The binder covers a largely helical, highly charged surface near the N-terminus of a bacterial carboxymuconolactone decarboxylase-like domain-containing protein, along with a short stretch near its C-terminus. All structures and binding effects described here are computed, not measured.

The target: MEKGPHYAKGREIRRQLLGERTVERMAQTVYDDPMMNKFGDYASEAVFGMLWGRPGLDLKTRALICVVSDTATHAWPELKIHLRMARNMGWTEEELSEALLHMGGYVGLPSVREGLLVARELFREMREEGEGAAP

The starting antibody Fv: VH: EVKLEESGGGLVQPGGSMKLSCAASGFKFGKIYMDWVRQSPEKGLEWVAEIESKKDNYAIHYAESVKGRFTVSRDDSKSSVYLQMNSLRAEDTGIYYCSGASGDYWGQGTLVTVSA VL: QVVLTQSPGIMSASPGEKVTITCSASSSVSFMYWFQQKPGTSPKLWIYSTSNRESGVPARFRGSGSGTSYSLTISRMEAEDAATYYCQQRSDDSMTFGGGTKLEIK

Predicted starting complex, target first:
């Protein structure tokens, strides 16, 4: 199947956001059958290539937008992924906690509470990876 | 146990040709992109070529210094990657390593000497 | 392509000393990788994704940094840490290495 013109850029940006080990693990677990490969190829081009690859906002800012959107829409598995991207782009645990807490005034406490619990778990996992745990 | 074993190095005259092979075992070769990296005292570690996995259509990338002269290929059924080197120059002299996943795995290297 | 400049090129440290090796990128990168190489052997992945130690790497090694400025720190030098250390970036459709830092024991 022919890849579109933004696929290569999207693939590169996704590697920049997640790191090689995470990308390889997802390729072996999530994106390892024909159905999920079609979705993954489309997302790599349409989202990472065509949206994340645009000038005007840096990757760090775009990652925060995704964290906020996921929390507001209750996309908890996606929130965990985007929090990892945000951490990788330089957002601190404290900054992300403040961002989620700030949302309480606009999307309500139940959404923020669940978002903070997802963040706590992700921060723990990334801390363990830095201490030599397998990703 | 992960193993990468390079072979095919040796002495060759300028303008000559040589083919390097790398046999892999102990991991899922077909899902990992592979690289050739060379090392010399003058330049240290220098990336040479990369060939992607089947998922990424076996896309190939070369360092500018070897474009048009070197060809990388892979055979997933044999868990092997190859480097065909043509029009060799003295500056191509070095130890050539096969590397997987951008350096997660390294072979022992094979010495290529380009000398009159 | 992204050029990586390591500093220093060569250094010596006494046992127990803190060692810092730096790697500067010509443009911003997301992650830095570090390799250890001893004479007569191939490079070994040492730190991946900026700050994560590879399996078997002693806890005294720490990677850090972001953007264009990265470092590898050894909290207390040990004789076995004498080696050449290379930084590596993996952005775009290529990879590049720093020039290496040869670390010697005094």
């Amino acid at each position: 199947m022919e890849k579109g013109p933004h696929y290569a850029k999207g693939r590169e940006i996704r590697r920049q956001l997640l790191g090689e080990r995470t990308v390889e693990r997802m390729a072996q677990t999530v994106y390892d059958d024909p159905m999920m490969n079609k979705f993954g190829d489309y997302a790599s081009e349409a989202v990472f290539g065509m949206l994340w690859g645009r000038p005007g906002l840096d990757l760090k800012t775009r990652a925060l937008i995704c964290v906020v959107s996921d929390t507001a829409t209750h996309a908890w598995p996606e929130l965990k992924i985007h929090l990892r991207m945000a951490r990788n782009m330089g957002w601190t645990e404290e900054e992300l906690s403040e961002a989620l807490l700030h949302m309480g005034g606009y999307v309500g406490l139940p959404s923020v509470r669940e978002g903070l619990l997802v963040a706590r778990e992700l921060f723990r996992e990334m801390r363990e990876e830095g201490e030599g745990a397998a990703p | 146990e992960v193993k990468l074993e390079e072979s095919g190095g040796g002495l060759v005259q300028p303008g000559g040709s040589m083919k390097l092979s790398c046999a892999a075992s102990g991991f899922k070769f077909g899902k990992i992109y592979m690289d050739w990296v060379r090392q010399s005292p003058e330049k240290g570690l220098e990336w040479v070529a990369e060939i992607e996995s089947k998922k990424d259509n076996y896309a190939i990338h070369y360092a500018e210094s070897v474009k048009g002269r070197f060809t990388v290929s892979r055979d997933d059924s044999k868990s092997s990657v190859y480097l065909q080197m043509n029009s060799l120059r003295a500056e191509d002299t070095g130890i050539y390593y096969c590397s997987g996943a951008s350096g997660d795995y390294w072979g022992q290297g094979t010495l290529v000497t380009v000398s009159a | 392509q992204v050029v990586l400049t390591q500093s220093p090129g060569i250094m010596s440290a006494s046992p127990g000393e803190k060692v810092t090796i730096t790697c500067s990128a010509s443009s911003s990168v997301s992650f830095m990788y570090w390799f250890q190489q001893k004479p007569g052997t191939s490079p070994k992945l040492w730190i991946y994704s900026t700050s994560n130690r590879e399996s078997g790497v002693p806890a005294r090694f720490r990677g850090s940094g972001s953007g264009t400025s990265y470092s590898l720190t050894i909290s207390r030098m040990e004789a076995e840490d004498a080696a050449t250390y290379y930084c590596q970036q993996r952005s775009d459709d290529s990879m590049t290495f720093g020039g290496g830092t040869k670390l010697e024991i005094k």

Numbering is sequential along each chain. Initially, heavy-chain CDR-H2 meets target Tyr7, Arg11 and Asp41, light-chain CDR-L1 covers target Gln16, and both chains converge on target Arg21. Each candidate is made from, and compared with, the best design so far.

The first candidate changes light-chain phenylalanine 31 to tyrosine and tyrosine 48 to histidine. It scores above the start, and both replacements are kept. In CDR-L1, Tyr31 gives up packing against target Leu18 and Asn88 but hydrogen-bonds to the Gln16 backbone, plausibly through its added hydroxyl. Framework position 48 still rests against target Arg21.

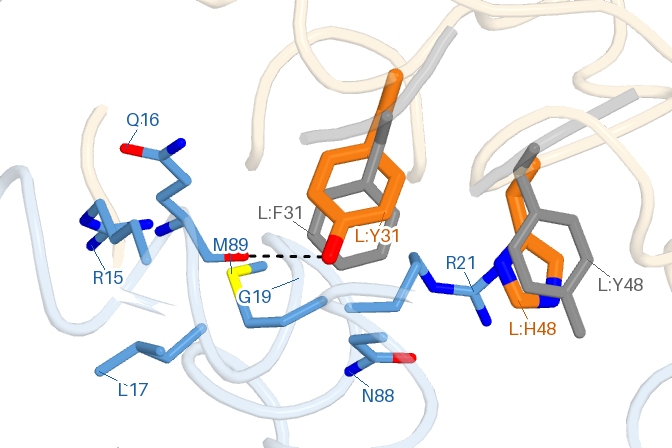
Light-chain phenylalanine 31 to tyrosine and tyrosine 48 to histidine, with old side chains gray, new ones orange, and target residues, including Gln16 and Arg21, blue. These views use one predicted model apiece and draw its polar contacts as dashes; a bond that most other predictions lack is treated as absent in the text.

Changing heavy-chain glutamate 52 to proline and light-chain glutamate 54 to methionine is predicted to impair binding severely. The glutamates form salt bridges with target Arg11 and Arg21, respectively. Neither replacement offers that charge, and no reliable complex emerges.

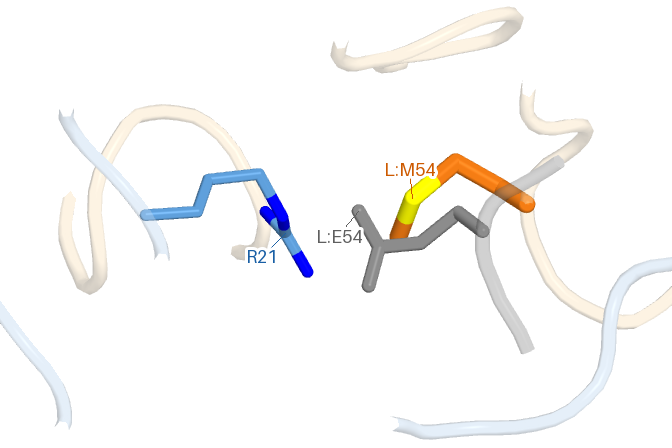
Light-chain glutamate 54 to methionine, beside target Arg21.

Heavy-chain asparagine 57 to valine, with light-chain asparagine 52 to arginine, scores far below the best design so far. The former asparagine only grazes the target's N-terminus, while the latter packs against target Glu129 and Gly130. Arginine may be too bulky there, but the candidate's placement is too uncertain to tell.

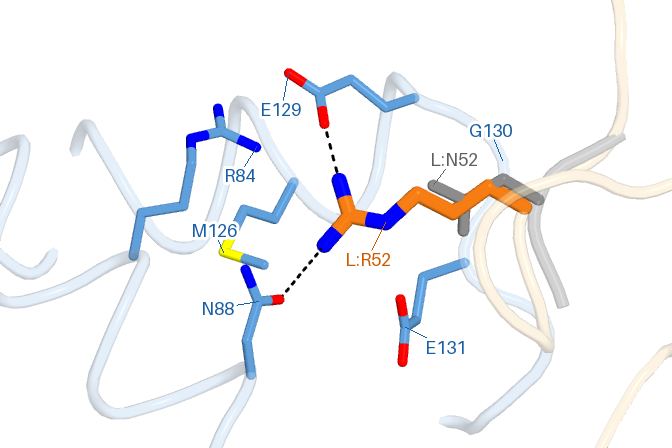
Light-chain asparagine 52 to arginine, near target Arg84, Glu129 and Gly130.

Heavy-chain phenylalanine 27 to glutamine and light-chain tyrosine 33 to arginine are together expected to hurt greatly. The original rings merely brush target Gln28 and Glu20, and the candidate has no dependable pose. Perhaps these aromatics support the antibody's own loops.

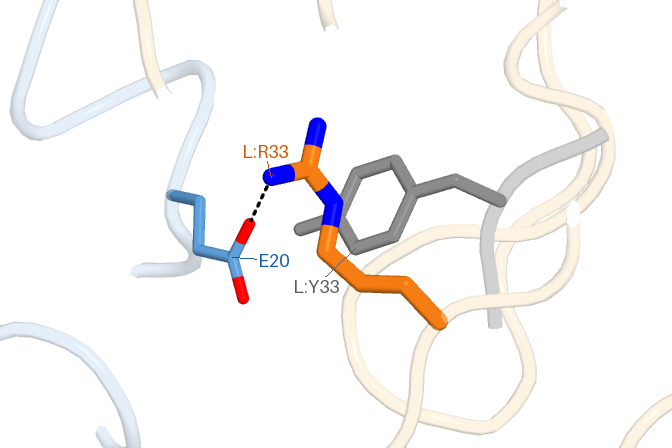
Light-chain tyrosine 33 to arginine, beside target Glu20.

Pairing heavy-chain phenylalanine 27 to leucine with light-chain serine 91 to threonine also scores far below the best design so far, without a convincing pose. Ser91, in CDR-L3, has no steady target contact and Phe27 hardly any, so contacts do not explain the drop.

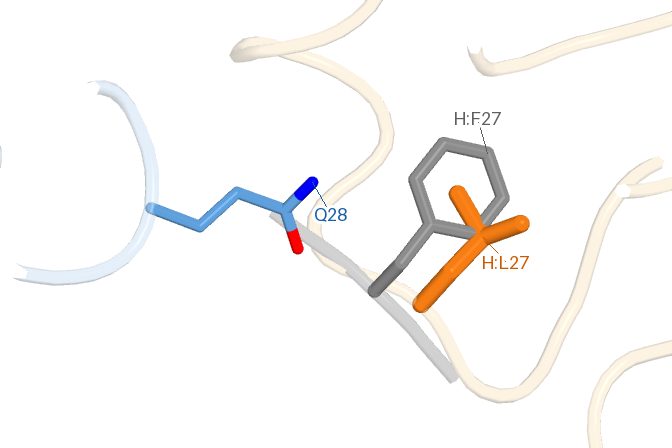
Heavy-chain phenylalanine 27 to leucine, beside target Gln28.

In CDR-H2, heavy-chain lysine 55 to histidine and aspartate 56 to glutamate are predicted to improve binding, and both carry forward. His55 trades a salt bridge with target Asp41 for a hydrogen bond, adds another to Lys3 and packs against Asn37. Glu56 preserves the hydrogen bond to target Tyr7 and salt bridge with Arg11, and its extra methylene may be what lets it also lie against Tyr7.

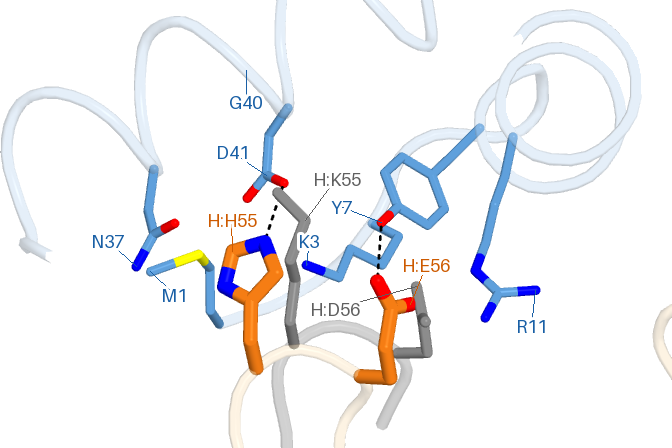
Heavy-chain lysine 55 to histidine and aspartate 56 to glutamate, among target Tyr7, Arg11, Asn37 and Asp41.

Heavy-chain tyrosine 33 to leucine plus light-chain tyrosine 31 to valine is expected to hurt badly, and yields no trustworthy complex. These aliphatic side chains cannot reproduce the tyrosines' respective hydrogen bonds to target Glu20 and the Gln16 backbone.

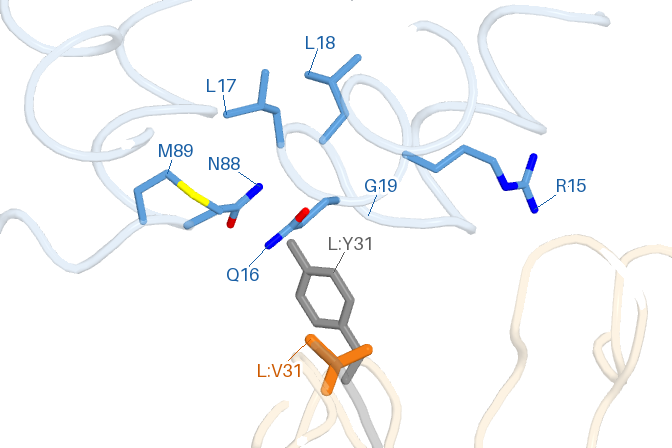
Light-chain tyrosine 31 to valine, laid onto the earlier pose near target Gln16 and Gly19.

With heavy-chain tyrosine 33 to lysine and alanine 101 to glycine, the next candidate scores above the best design so far and takes its place. Position 33 loses its contacts with target Glu20 and Glu24, while position 101 still only skims Glu24, so contacts do not explain the gain. Lysine might favor the acidic surroundings, or glycine might relax CDR-H3. Since this tyrosine can be spared, the preceding loss may owe more to the light-chain replacement.

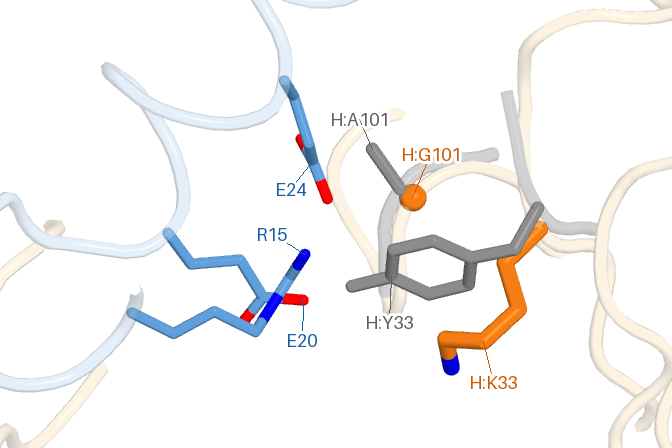
Heavy-chain tyrosine 33 to lysine and alanine 101 to glycine, near target Glu20 and Glu24.

Another candidate combines heavy-chain asparagine 57 to aspartate and serine 102 to tyrosine with light-chain arginine 53 to glutamine and serine 55 to tyrosine. It scores below the best design so far. Heavy-chain Asp57 exchanges a hydrogen bond to the target Met1 backbone for a salt bridge with Lys3. The tyrosines pack against target Glu20 and Ala134, and light-chain Gln53 adds a backbone hydrogen bond to target Gly132. Added contacts alone evidently do not ensure a better prediction.

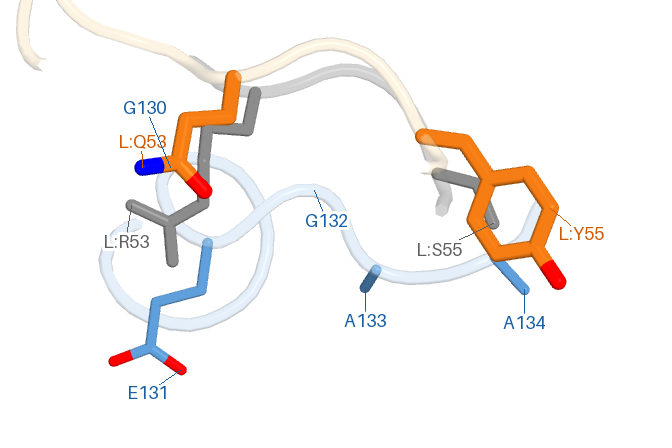
Light-chain arginine 53 to glutamine and serine 55 to tyrosine, along target Gly130 through Ala134.

Heavy-chain histidine 55 to alanine and glutamate 56 to glutamine are predicted to impair binding sharply, leaving the pose unresolved. The likely reason is that alanine cannot hydrogen-bond through its side chain to target Asp41, and glutamine cannot pair charges with target Arg11.

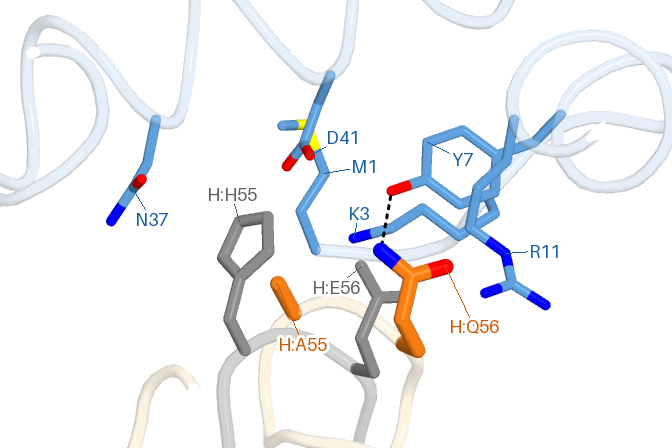
Heavy-chain histidine 55 to alanine and glutamate 56 to glutamine, near target Tyr7, Arg11 and Asp41.

Next come heavy-chain serine 53 to threonine and serine 102 to valine, with light-chain serine 30 to tyrosine and histidine 48 back to tyrosine. The set is expected to help and is retained. Where the serines made only glancing contact, heavy-chain Val102 packs against target Glu20 and Arg21, probably along their aliphatic stems, and light-chain Tyr30 both packs against and hydrogen-bonds to target Gln16. Light-chain Tyr48 maintains contact with target Arg21, while heavy-chain Thr53 has no steady partner. No single replacement can take the credit.

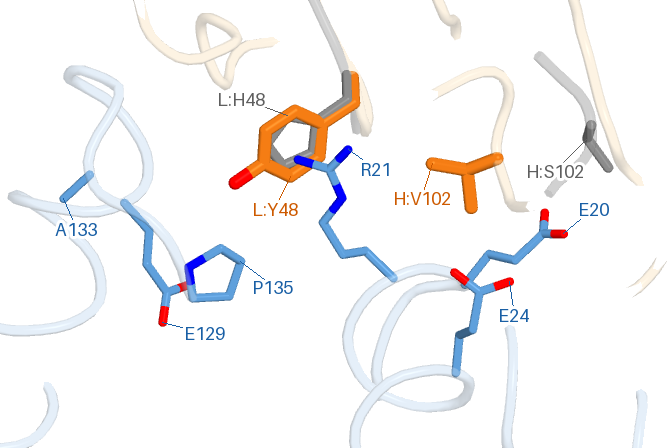
Heavy-chain serine 102 to valine and light-chain histidine 48 to tyrosine near target Glu20 and Arg21, with the old binder laid onto the new pose.

Heavy-chain histidine 55 to arginine with aspartate 104 to tryptophan scores far below the best design so far. Arg55 gains a salt bridge with target Asp41 but loses the backbone hydrogen bond to Lys3. Trp104 lies against target Arg21 and hydrogen-bonds to Glu24, which may not repay the loss of aspartate's salt bridge with Arg21.

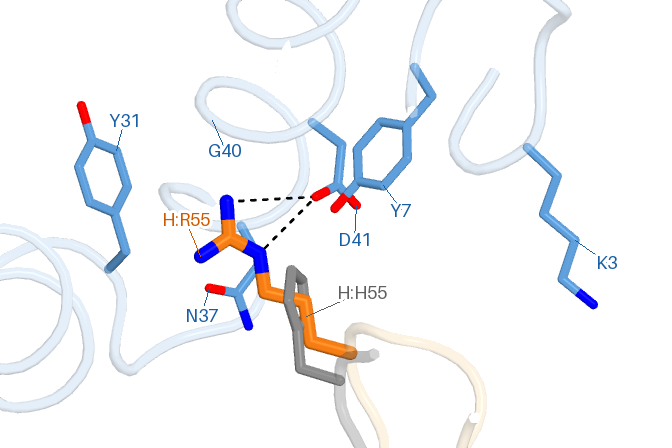
Heavy-chain histidine 55 to arginine, near target Lys3, Asn37 and Asp41.

Changing heavy-chain lysine 28 to threonine, along with glutamate 52, glutamate 56 and aspartate 104 each to tyrosine, is expected to hurt severely. No credible complex is found. Lys28 scarcely reaches target Gln28, so removing the acids that pair with target Arg11 and Arg21 seems the likelier cause.

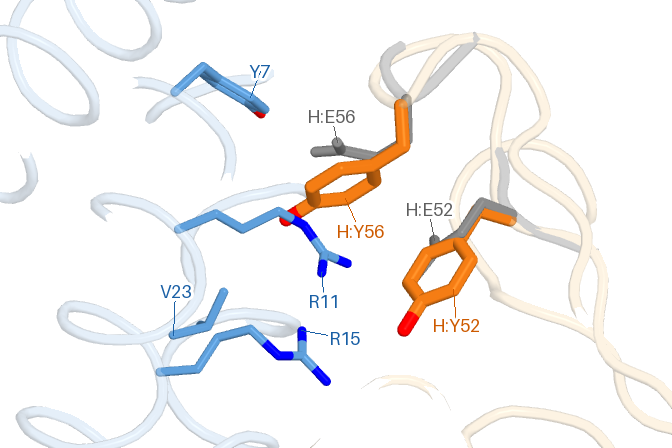
Heavy-chain glutamates 52 and 56 to tyrosine, laid onto the earlier pose near target Tyr7 and Arg11.

Heavy-chain valine 102 to asparagine and light-chain tyrosine 48 to asparagine are predicted to impair binding greatly. Asn102 hydrogen-bonds to target Glu20 instead of packing, and Asn48 hardly reaches target Arg21. This suggests that the arginine needs nonpolar cover as well as countercharge.

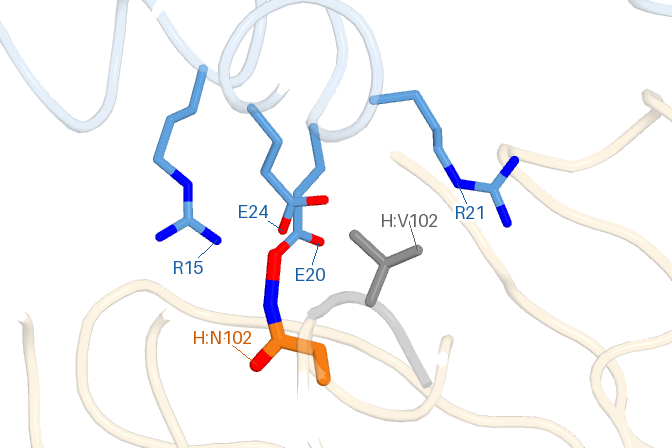
Heavy-chain valine 102 to asparagine, beside target Glu20 and Arg21.

Heavy-chain isoleucine 32 to leucine, combined with light-chain tyrosine 30 to valine, tyrosine 48 to aspartate and arginine 53 to leucine, scores far below the best design so far. Asp48 swaps ring packing for a salt bridge with target Arg21. Meanwhile, Leu32 loosens against target Glu24, Val30 loses the hydrogen bond to target Gln16, and Leu53 loses the hold on target Gly130 and Glu131. These losses probably outweigh the new charge pair.

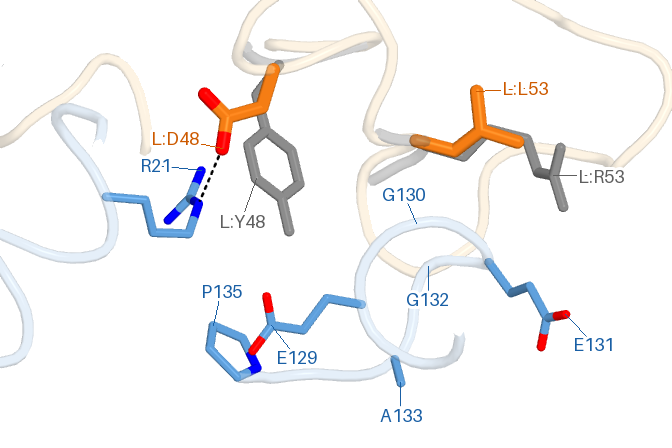
Light-chain arginine 53 to leucine and tyrosine 48 to aspartate, near target Arg21, Gly130 and Glu131.

The overall best is the candidate that introduces heavy-chain Val102, and it scores far above the start. It carries heavy-chain Lys33, Thr53, His55, Glu56, Gly101 and Val102, plus light-chain Tyr30 and Tyr31, with light-chain Tyr48 restored.

Its sequence: VH: EVKLEESGGGLVQPGGSMKLSCAASGFKFGKIKMDWVRQSPEKGLEWVAEIETKHENYAIHYAESVKGRFTVSRDDSKSSVYLQMNSLRAEDTGIYYCSGGVGDYWGQGTLVTVSA VL: QVVLTQSPGIMSASPGEKVTITCSASSSVYYMYWFQQKPGTSPKLWIYSTSNRESGVPARFRGSGSGTSYSLTISRMEAEDAATYYCQQRSDDSMTFGGGTKLEIK

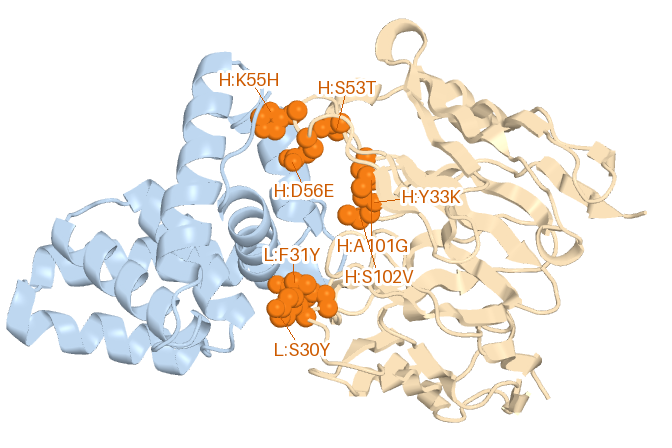
The whole final complex, with the target pale blue, the binder pale orange and side chains that differ from the start as orange spheres.

Because replacements come in groups, individual preferences remain inferences. The predictions favor acids facing the target's arginines: heavy-chain Glu52 and Glu56 at Arg11, and heavy-chain Asp104 and light-chain Glu54 at Arg21. They also favor packing around target Arg21, from a compact hydrophobe at heavy-chain 102 and a ring at light-chain 48. Hydrogen-bonding tyrosines at light-chain 30 and 31 suit target Gln16, and histidine at heavy-chain 55 suits target Asn37 and Asp41. The predictions disfavor neutralizing those acids, trading the packing for small polar side chains, and disturbing heavy-chain Phe27, even though it makes little contact.